Researcher: The target is the PrcB C-terminal domain-containing protein from Sphingobacterium.
Target sequence: MIKRIFLFTLSAGLLAVSCQSNTNQNNNSTNTSDTSENVLSEKIPDIPFTEAERYFVKNTYNNSKTEELKITSQEEFDRIFGMAAVMGEDGTPTSIDFAKVYVLAVIGTVTDTATTISASSLKQVGDHLVLDYIVKEEGKQSFTVHPVLLVLVDKQYQGEVRFNKQS
Starting binder sequence: QPAFEFTDPDGNTFVLTPPEAKSNTAIRVDDSIRDPKDLKKIIKLLKEALKYAEGEEKEKIEYFIKKYEKILAEV

Here is the predicted structure of the unmutated complex.
């Protein structure tokens, strides 16, 4: 029974809470945006994000097609992902605090092709968010992987998220 | 240096990540691997990991080294 793995971190338990008050928030308005210049709309503001490291899809999770998920609670996250053991003392999994962030996940299927999934941008487009991501495949190998991208987004950036595979 | 996921006979998984690996994708090492080059790479990584392992993690790494050395001897 291998329960003691190289995991040095204890996830900080978070206590709960409630905090529901509201303060409301209203995201603000759209101010003026009547100048939509061209596509150099790379000037549309990017939303900052972090890619989480050292989480892996559990071998009990099976998906028959690529899944694109917005995950907002630790319970949802833990059903799909586990933390890796790290040799030595460096390298802990990226901390995820669902009171402050949510996760956007792109989960590929199990494959014997060397595959990585990476985020290229996250942008606010109108009333929704668009995550652009890239899947890179580099050849067959004699073993399989379960590719995944995990993106952490501050909860201040709300909206329906649309996932766009750029390649 | 990728991370590797190993599965014991009881179905429990063990993901071994070298310190420099930052990917979220682990290579799943299963019992069907028979390519000697891949087996040698896995055994070499496990032996390197043994330098940092103590206690129960060391025993798990030793278990997988023996397992894949046996498979390598049969191919």
């Amino acid at each position: 029974m291998i329960k003691r793995i190289f995991l040095f971190t204890l996830s900080a338990g978070l206590l709960a809470v409630s905090c529901q008050s509201n303060t409301n928030q209203n995201n603000n308005s759209t101010n003026t945006s009547d100048t939509s210049e061209n596509v150099l709309s790379e000037k549309i503001p990017d939303i900052p994000f972090t890619e989480a490291e050292r989480y892996f899809v559990k071998n009990t999770y099976n998906n028959s097609k690529t899944e694109e998920l917005k995950i907002t609670s630790q319970e949802e996250f833990d059903r799909i992902f586990g933390m890796a053991a790290v040799m030595g003392e460096d390298g802990t999994p990226t901390s995820i605090d669902f009171a402050k962030v949510y996760v956007l996940a792109v989960i590929g299927t199990v494959t014997d092709t060397a595959t990585t999934i990476s985020a290229s941008s996250l942008k606010q487009v109108g009333d929704h968010l668009v995550l652009d991501y890239i899947v890179k495949e580099e050849g067959k190998q004699s073993f399989t992987v379960h590719p995944v991208l995990l993106v952490l987004v501050d909860k201040q950036y709300q909206g329906e998220v649309r996932f766009n595979k750029q390649s | 240096q990728p991370a590797f996921e190993f599965t014991d006979p009881d179905g429990n998984t063990f993901v071994l990540t070298p310190p420099e690996a930052k990917s979220n994708t682990a290579i799943r090492v299963d019992d069907s691997i028979r390519d000697p080059k891949d087996l040698k790479k896995i055994i070499k990584l496990l032996k390197e990991a043994l330098k940092y392992a103590e206690g129960e993690e060391k025993e798990k790494i030793e278990y997988f080294i023996k397992k894949y050395e046996k498979i390598l001897a049969e191919v």
Structures and changes in binding alike are judged by a structure prediction model, and nothing here is measured at the bench.

Researcher: The first mutation is I27M. Ile27 is in a binder loop, against the target's Phe143. What does methionine do there?

Modeller: The variant comes out far ahead in the prediction and becomes the best design so far. Met27 still rests on Phe143, and the binder's Phe4 and Val29 now press on that same ring. Methionine is longer and more flexible than isoleucine, which may help it cover an aromatic surface.

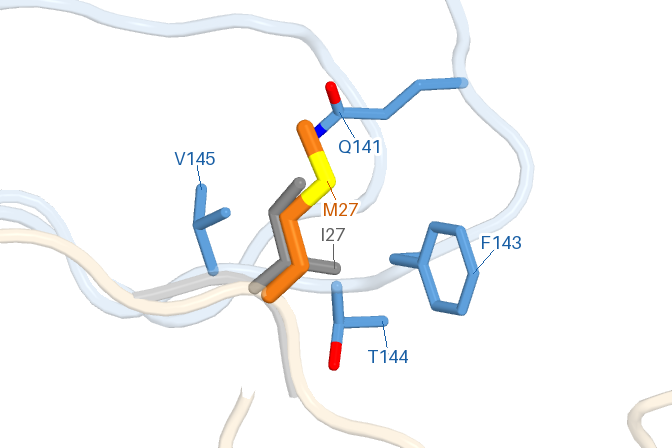
I27M in the binder, with the old side chain in gray, the new one in orange, and the target's Gln141, Phe143, Thr144 and Val145 in blue. Each close-up shows one of several predicted models, with close polar atoms joined by dashes; some don't hold up in repeat predictions, and the text doesn't count them.

Researcher: Next is V15I. Val15 is on a binder strand, where its side chain meets the target's Phe56 and Ala84 and its backbone pairs with that of Ala85. Does one more carbon matter?

Modeller: This one comes out behind, so the best design so far stays as it was. Ile15 keeps all of Val15's contacts. The losses are next door: Thr17 no longer pairs with the backbone of Ala85 and Met87, and Pro19 leaves Met87. Perhaps the extra bulk nudges the neighboring loop away.

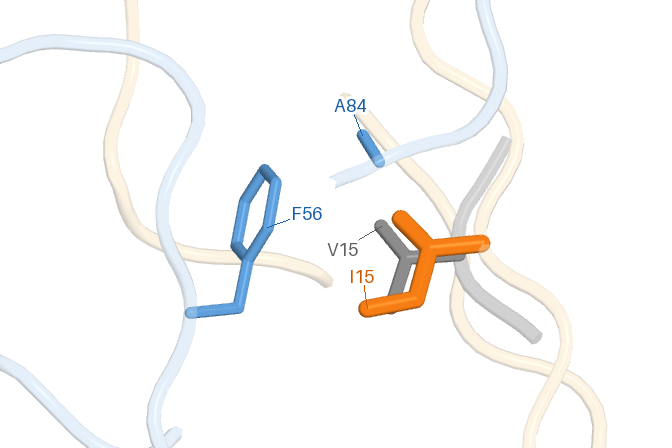
V15I beside the target's Phe56 and Ala84.

Researcher: Now two mutations together, A3I and T17N. Ala3 has no steady contact with the target. Thr17, in a loop, pairs through its backbone with the target's Ala85 and Met87.

Modeller: The pair falls far behind in the prediction and is dropped. Asn17 actually gains: its side chain hydrogen-bonds to Arg54 and to the backbone of Gly91, and it keeps the old backbone pairing. Ile3 finds no steady partner, and Glu48 loses Met87. The contacts don't explain so large a drop, and the two mutations can't be separated here.

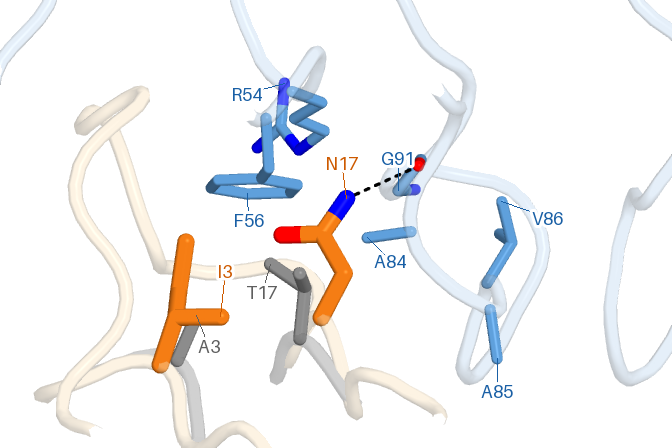
A3I and T17N, with the target's Arg54, Phe56, Ala84, Ala85, Val86 and Gly91.

Researcher: What about N12Q with T25I? Asn12 touches nothing steadily, while Thr25, in a loop, lies against the target's Val145.

Modeller: The variant comes out level with the best design so far, which is kept. Gln12 stays idle. Ile25 spreads over Thr116, Val145 and Pro147, and Met27 picks up Gln141, while Glu48 loses Met87. A larger nonpolar side chain does find more surface here, yet the prediction shows no gain from it.

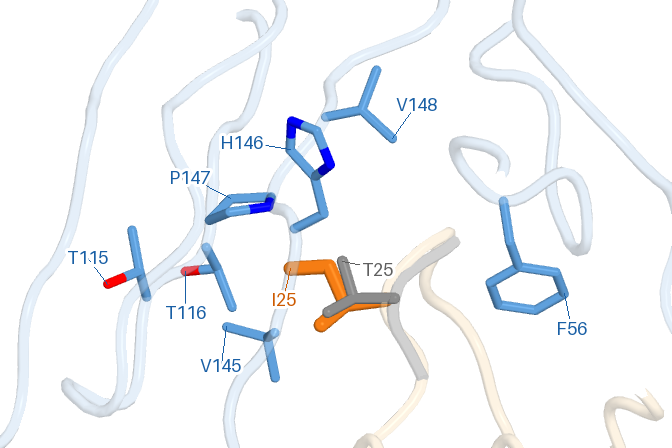
T25I near the target's Phe56, Thr115, Thr116, Val145, His146, Pro147 and Val148.

Researcher: T17N comes up with a different partner, E20G. Thr17 still pairs with the backbone of Ala85 and Met87, and Glu20, also in a loop, only grazes the target's Arg54.

Modeller: Together they come out ahead, and the variant becomes the best design so far. Asn17 now lies on Arg54 and hydrogen-bonds to it through its own backbone. Gly20 pairs backbone to backbone with Asp90, Pro18 gains a backbone hydrogen bond to Arg54, and Pro19 meets Asp90. In exchange, the backbone bonds from Pro19 and Ala21 to Arg54 go, as does Arg28's bond to His146. Glycine's lack of a side chain may let the loop settle by Asp90, but the pair shares the credit.

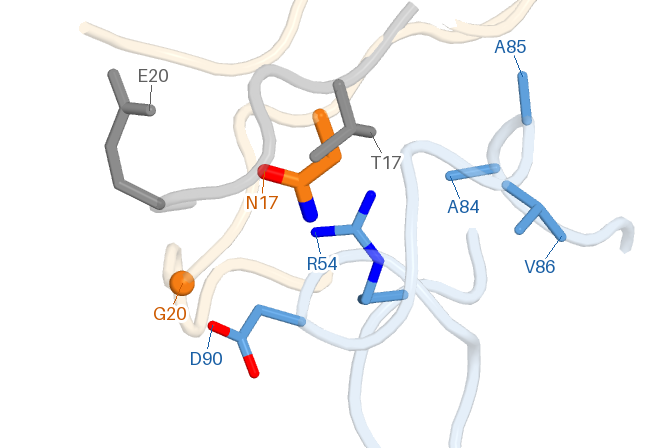
T17N and E20G, with the target's Arg54, Ala84, Ala85, Val86 and Asp90.

Researcher: Onto that design go A26V and I33V. Ala26, in a loop, just brushes the target's Thr144 and Val145, and Ile33 sits on Phe143.

Modeller: This variant comes out far behind, and the best design so far stands. Val26 reaches Phe56 and Val33 holds on to Phe143, but the whole binder shifts. Asn24 gains Val148, and Met27 and Val29 gain contacts too, while Phe14 and the backbone of Val15 let go of Ala85 and Asn17 loses its bond to Arg54. Added bulk at 26 may be what displaces the binder, though this pair can't prove it.

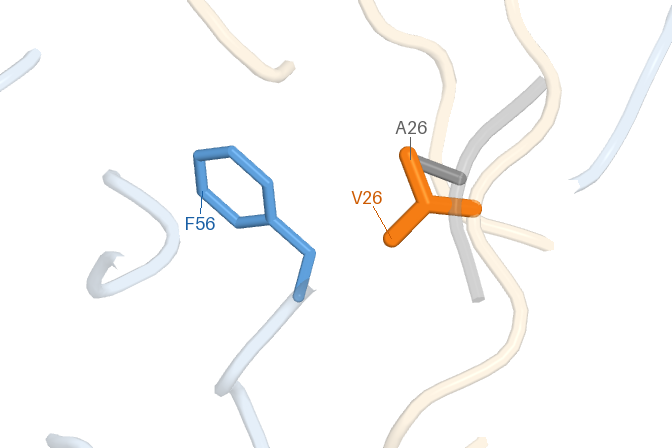
A26V and the target's Phe56.

Researcher: A21S and A26V, then. Ala21 is a loop residue skimming the target's Glu53 and Arg54, and Ala26 is as before.

Modeller: Far behind in the prediction, so not carried forward. Ser21 makes a backbone hydrogen bond to Arg54 and Val26 packs on Phe56. Meanwhile Asn17 and Pro18 lose their backbone bonds to Arg54, with Asn17 pairing with Ala85 instead, and Phe14 leaves Ala85. The larger side chain at 26 is again a possible cause, unproven while it has a partner.

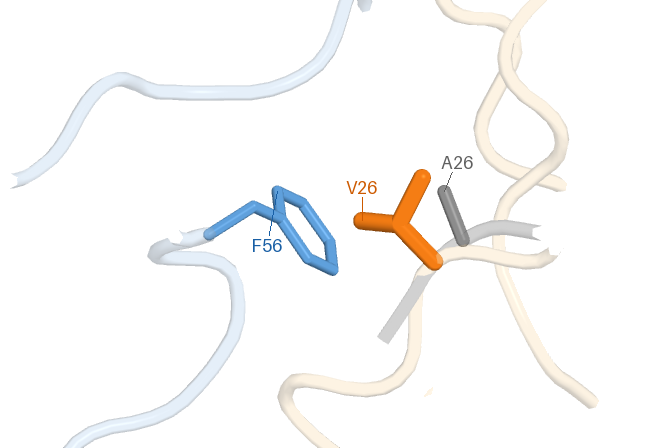
A26V, from the variant that also carries A21S, with the target's Phe56.

Researcher: And P2G with A26V? Pro2 has no steady contact.

Modeller: It also comes out far behind, and the best design so far is unchanged. Gly2 touches nothing steadily, and Val26 lands on Phe56. Ala21 gains a backbone bond to Arg54, but Asn17 loses its own, and both Phe14 and Val15 lose their hold on Ala85. Contact with Phe56 evidently doesn't make up for what goes missing elsewhere.

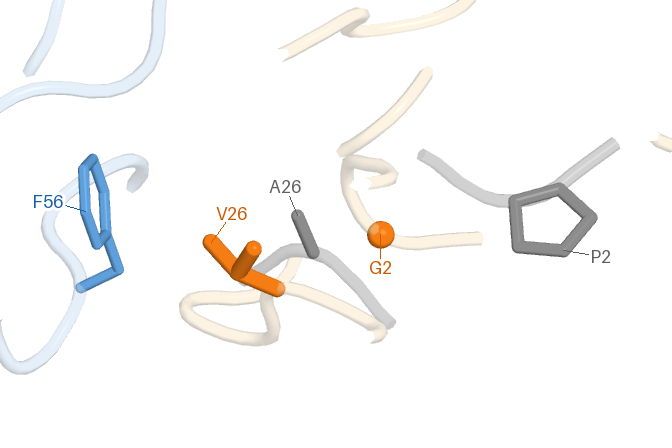
P2G and A26V near the target's Phe56, with the old binder laid onto the new pose.

Researcher: Try E5K and N24V. Glu5 is on a strand, lightly touching the target's Val57 and Asn59. Asn24's side chain hydrogen-bonds to the backbone of Ala52, Arg54 and Tyr55, and it also lies on Glu53.

Modeller: The variant drops far behind, and the model can't place it on the target with any confidence, so there are no new contacts to read. Valine's side chain can't hydrogen-bond, so the three bonds from Asn24 cannot survive. That may be part of the loss, but E5K also reverses a charge, and the two came together.

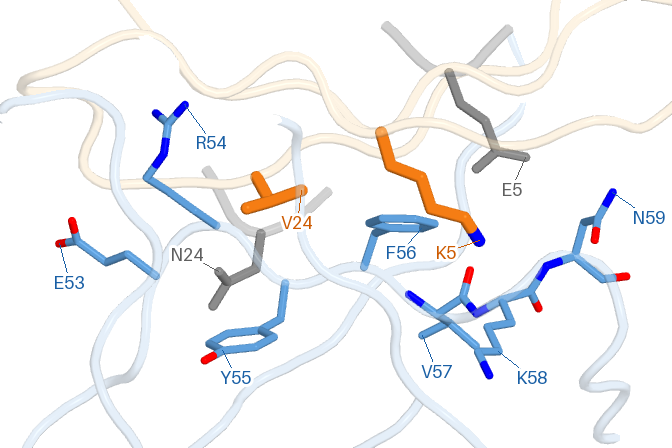
E5K and N24V laid onto the earlier design's pose, with the target's Glu53, Arg54, Tyr55, Phe56, Val57, Lys58 and Asn59.

Researcher: A3I by itself, on the best design so far. Ala3 still has no steady contact.

Modeller: Far behind, and this time nothing else has changed, so the drop belongs to A3I. Ile3 does pack on Phe56, Val29 gains Phe143, and Ala21 gains a backbone bond to Arg54. Against that, Asn17 and Pro18 lose their backbone bonds to Arg54, and Pro19 leaves Asp90. The bigger side chain probably disturbs the fit more than its new contact repays.

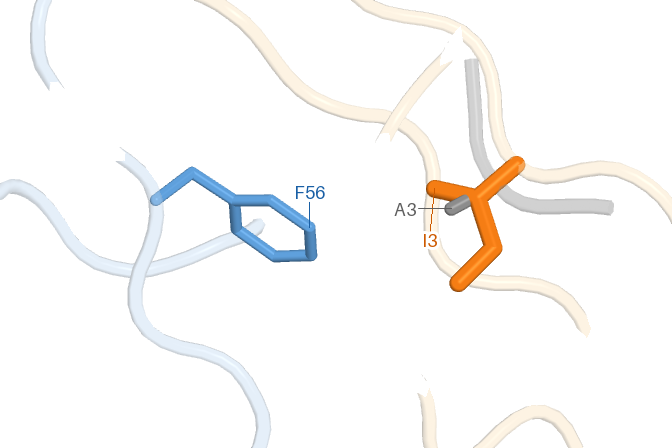
A3I and the target's Phe56.

Researcher: P19V and G20S change two neighbors in the loop. Pro19 rests on the target's Met87 and Asp90, and Gly20 pairs with the backbone of Asp90.

Modeller: The prediction puts this variant far behind, with no reliable placement for either new residue. Valine lacks proline's rigid ring and serine adds a side chain where there was none, so the loop may no longer hold its shape. Which mutation matters more is unknown.

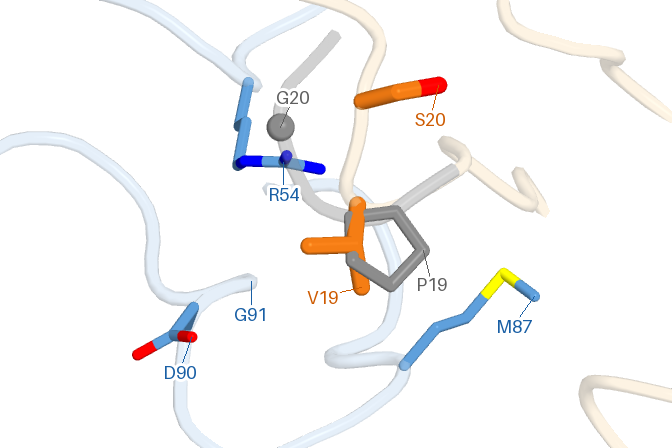
P19V and G20S, with the target's Arg54, Met87, Asp90 and Gly91.

Researcher: E5K returns with A26G. Glu5 and Ala26 both make only light contact, Glu5 with Val57 and Asn59, Ala26 with Thr144 and Val145.

Modeller: It comes out far behind, and the best design so far remains. Lys5 packs on Phe56, Gly26 still just grazes Thr144 and Val145, and the binder moves. Thr7 hydrogen-bonds to Asn59 and Arg28 reaches Val110 and Val145, but Phe4 leaves Phe143, Pro18 loses its bond to Arg54, and Pro19 leaves Asp90. The charge reversal at 5 and the lost methyl at 26 are both suspects.

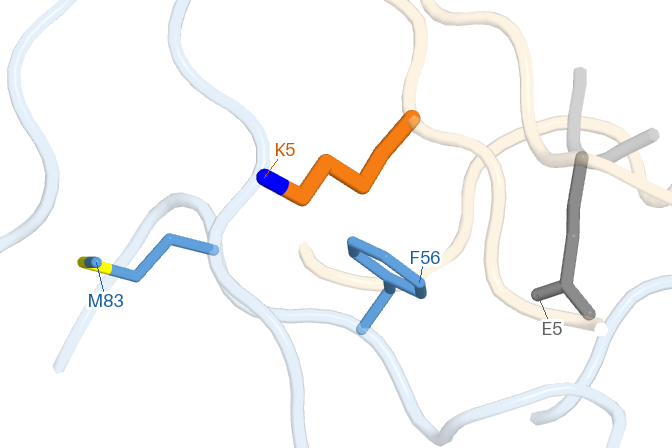
E5K near the target's Phe56 and Met83, with the old binder laid onto the new pose.

Researcher: A26V with no partner?

Modeller: Far behind, so A26V is enough to do the damage unaided. Val26 packs on Phe56, Asn17 gains Ala84 and a backbone pairing with Met87, and Ala21 bonds to Arg54. Lost are Asn17's bond to Arg54 and the grip of Phe14 and Val15 on Ala85. Too much bulk at 26 is the simplest reading.

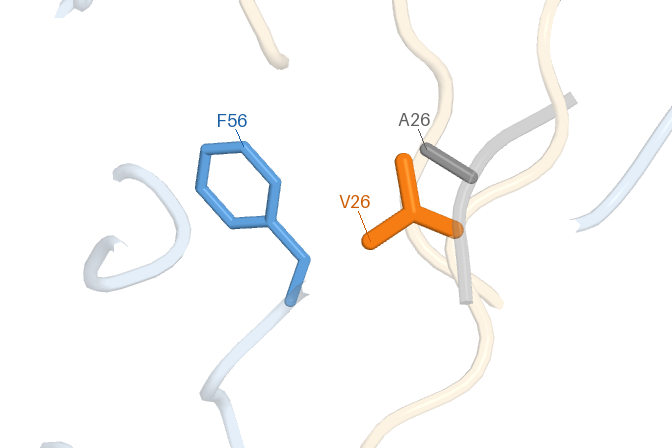
A26V as a single mutation, with the target's Phe56.

Researcher: N17L and D38N are next. Asn17 lies on Arg54 and bonds to it through its backbone. Asp38, on the first helix, hydrogen-bonds to the target's Ser142 and touches Phe143.

Modeller: The pair comes out far behind, without a trustworthy pose. Leucine puts a nonpolar side chain beside charged Arg54, a plausible cost, but D38N also removes a charge, and nothing here separates them.

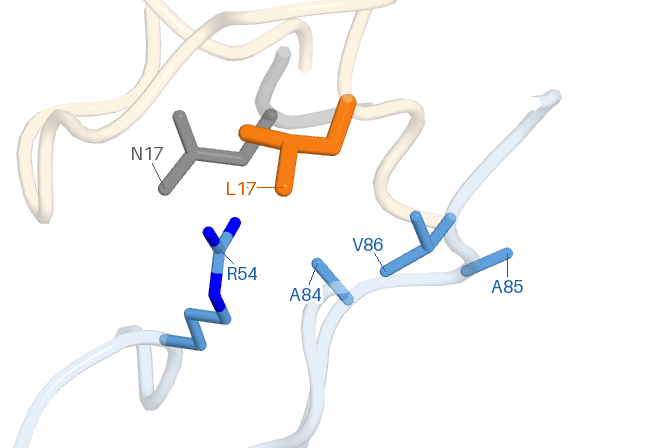
N17L, with the target's Arg54, Ala84, Ala85 and Val86.

Researcher: How about A21G and E57Y? Ala21 skims Glu53 and Arg54, and Glu57, on the second helix, barely meets Ala85.

Modeller: About even in the prediction, so the best design so far is kept. Gly21 and Ser23 gain backbone bonds to Arg54, and Tyr57 packs on Ala85. Phe14 loses Ala85, Pro18 its bond to Arg54, and Pro19 Asp90. Gains and losses seem to balance.

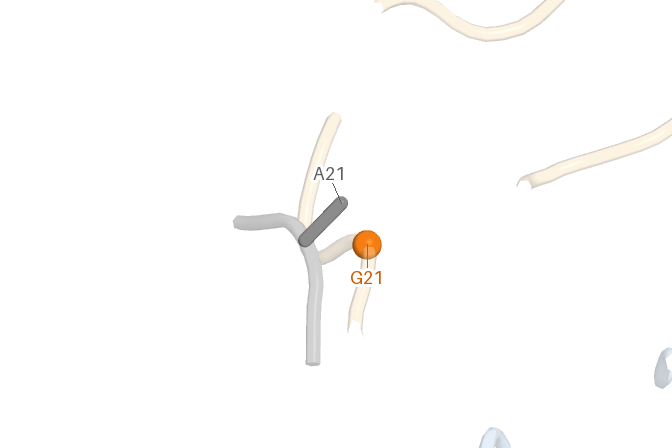
A21G in the binder, with no target residue close enough to be drawn.

Researcher: Q1S and A21S? Gln1 has no steady contact, and Ala21 is still skimming Glu53 and Arg54.

Modeller: This variant comes out ahead and is the new best design so far. Ser1 stays free and Ser21 only grazes Arg54. The change is beside them: Lys22 forms a salt bridge with Glu53, while Asn24 gives up its contact with Glu53 and its side-chain bonds to the backbone of Ala52 and Arg54. The attraction of opposite charges may help, but neither mutation can be credited alone.

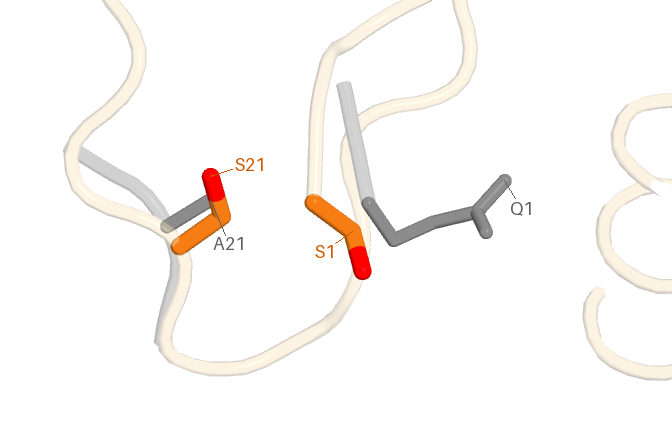
Q1S and A21S in the binder, with no target residue close enough to be drawn.

Researcher: On this new design, A3I with E57R. Ala3 now packs on Phe56, and Glu57 barely meets Ala85.

Modeller: Far behind, and not kept. Ile3 sits on Ala84 instead, and Arg57 only skims Ala85 and Val86. Asn17 gains Ala84 and Ala85, and Pro18 gains Met87, but Gly11 loses its backbone bond to Asn59, and Phe14 and Val15 lose Ala85. Bulk at position 3 is a likely contributor, since A3I alone did similar harm earlier.

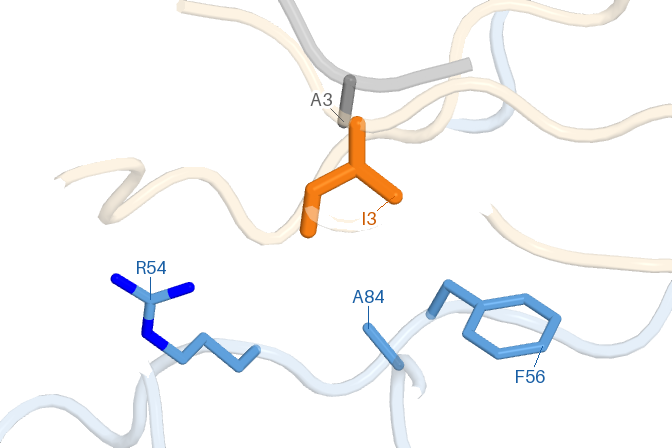
A3I, with the target's Arg54, Phe56 and Ala84.

Researcher: And A26V on this design, where Ala26 already packs on Phe56?

Modeller: It comes out far behind. Val26 stays on Phe56, Ser21 bonds to Arg54 through its backbone, and Asn24 regains Glu53 and the backbone of Ala52. But Ala3 leaves Phe56, and Gly11 and Thr13 both lose Asn59. The larger side chain may be crowding its neighbors off the target.

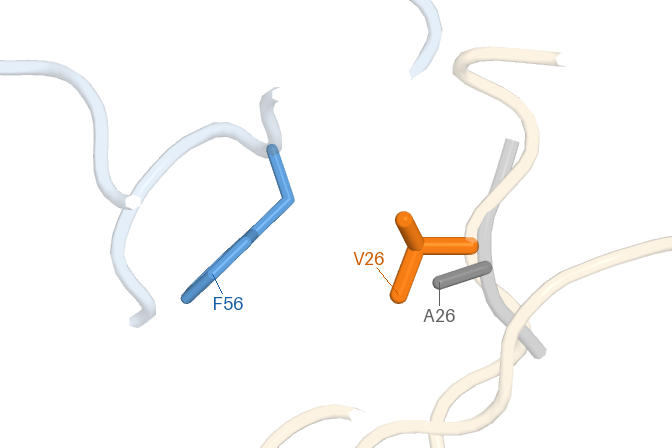
A26V on the later design, with the target's Phe56.

Researcher: Which design ends up best, then?

Modeller: The one carrying I27M, T17N, E20G, Q1S and A21S, which comes out far ahead of the starting binder in the prediction.
Final sequence: SPAFEFTDPDGNTFVLNPPGSKSNTAMRVDDSIRDPKDLKKIIKLLKEALKYAEGEEKEKIEYFIKKYEKILAEV

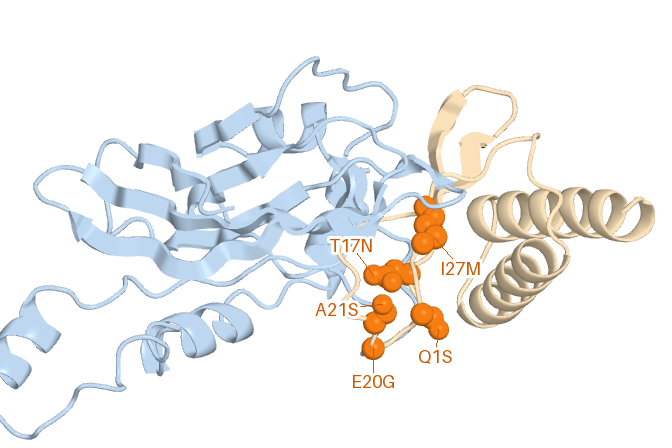
The whole final complex, with the target in pale blue, the binder in pale orange, and the side chains that differ from the start as orange spheres.

Researcher: So what does this target want from a binder?

Modeller: The predictions favor small side chains facing Phe56. Alanine suits positions 3 and 26: A3I and A26V each fall far behind even alone, despite touching the target. Valine suits 15, where isoleucine does worse.

Phe143 wants a nonpolar cover, with methionine at 27 clearly better than isoleucine, and Phe4 and Ile33 beside it.

Around Arg54 and Asp90, the binder's loop works mostly through its backbone. Asn17 and Gly20 are favored as a pair, with Pro18 and Pro19 between them. Avoiding P19V with G20S, or N17L with D38N, is sensible, though the culprit in each pair is unknown. A positive charge at 22 suits Glu53.

Lysine at 5 is best avoided for now, having fallen far behind twice, but always with a partner. Positions 25 and 57 look more forgiving, since T25I and E57Y came out level in their pairs. The broad lesson is that one new contact is a poor trade for a disturbed fit. Whether any of these designs binds is still unknown.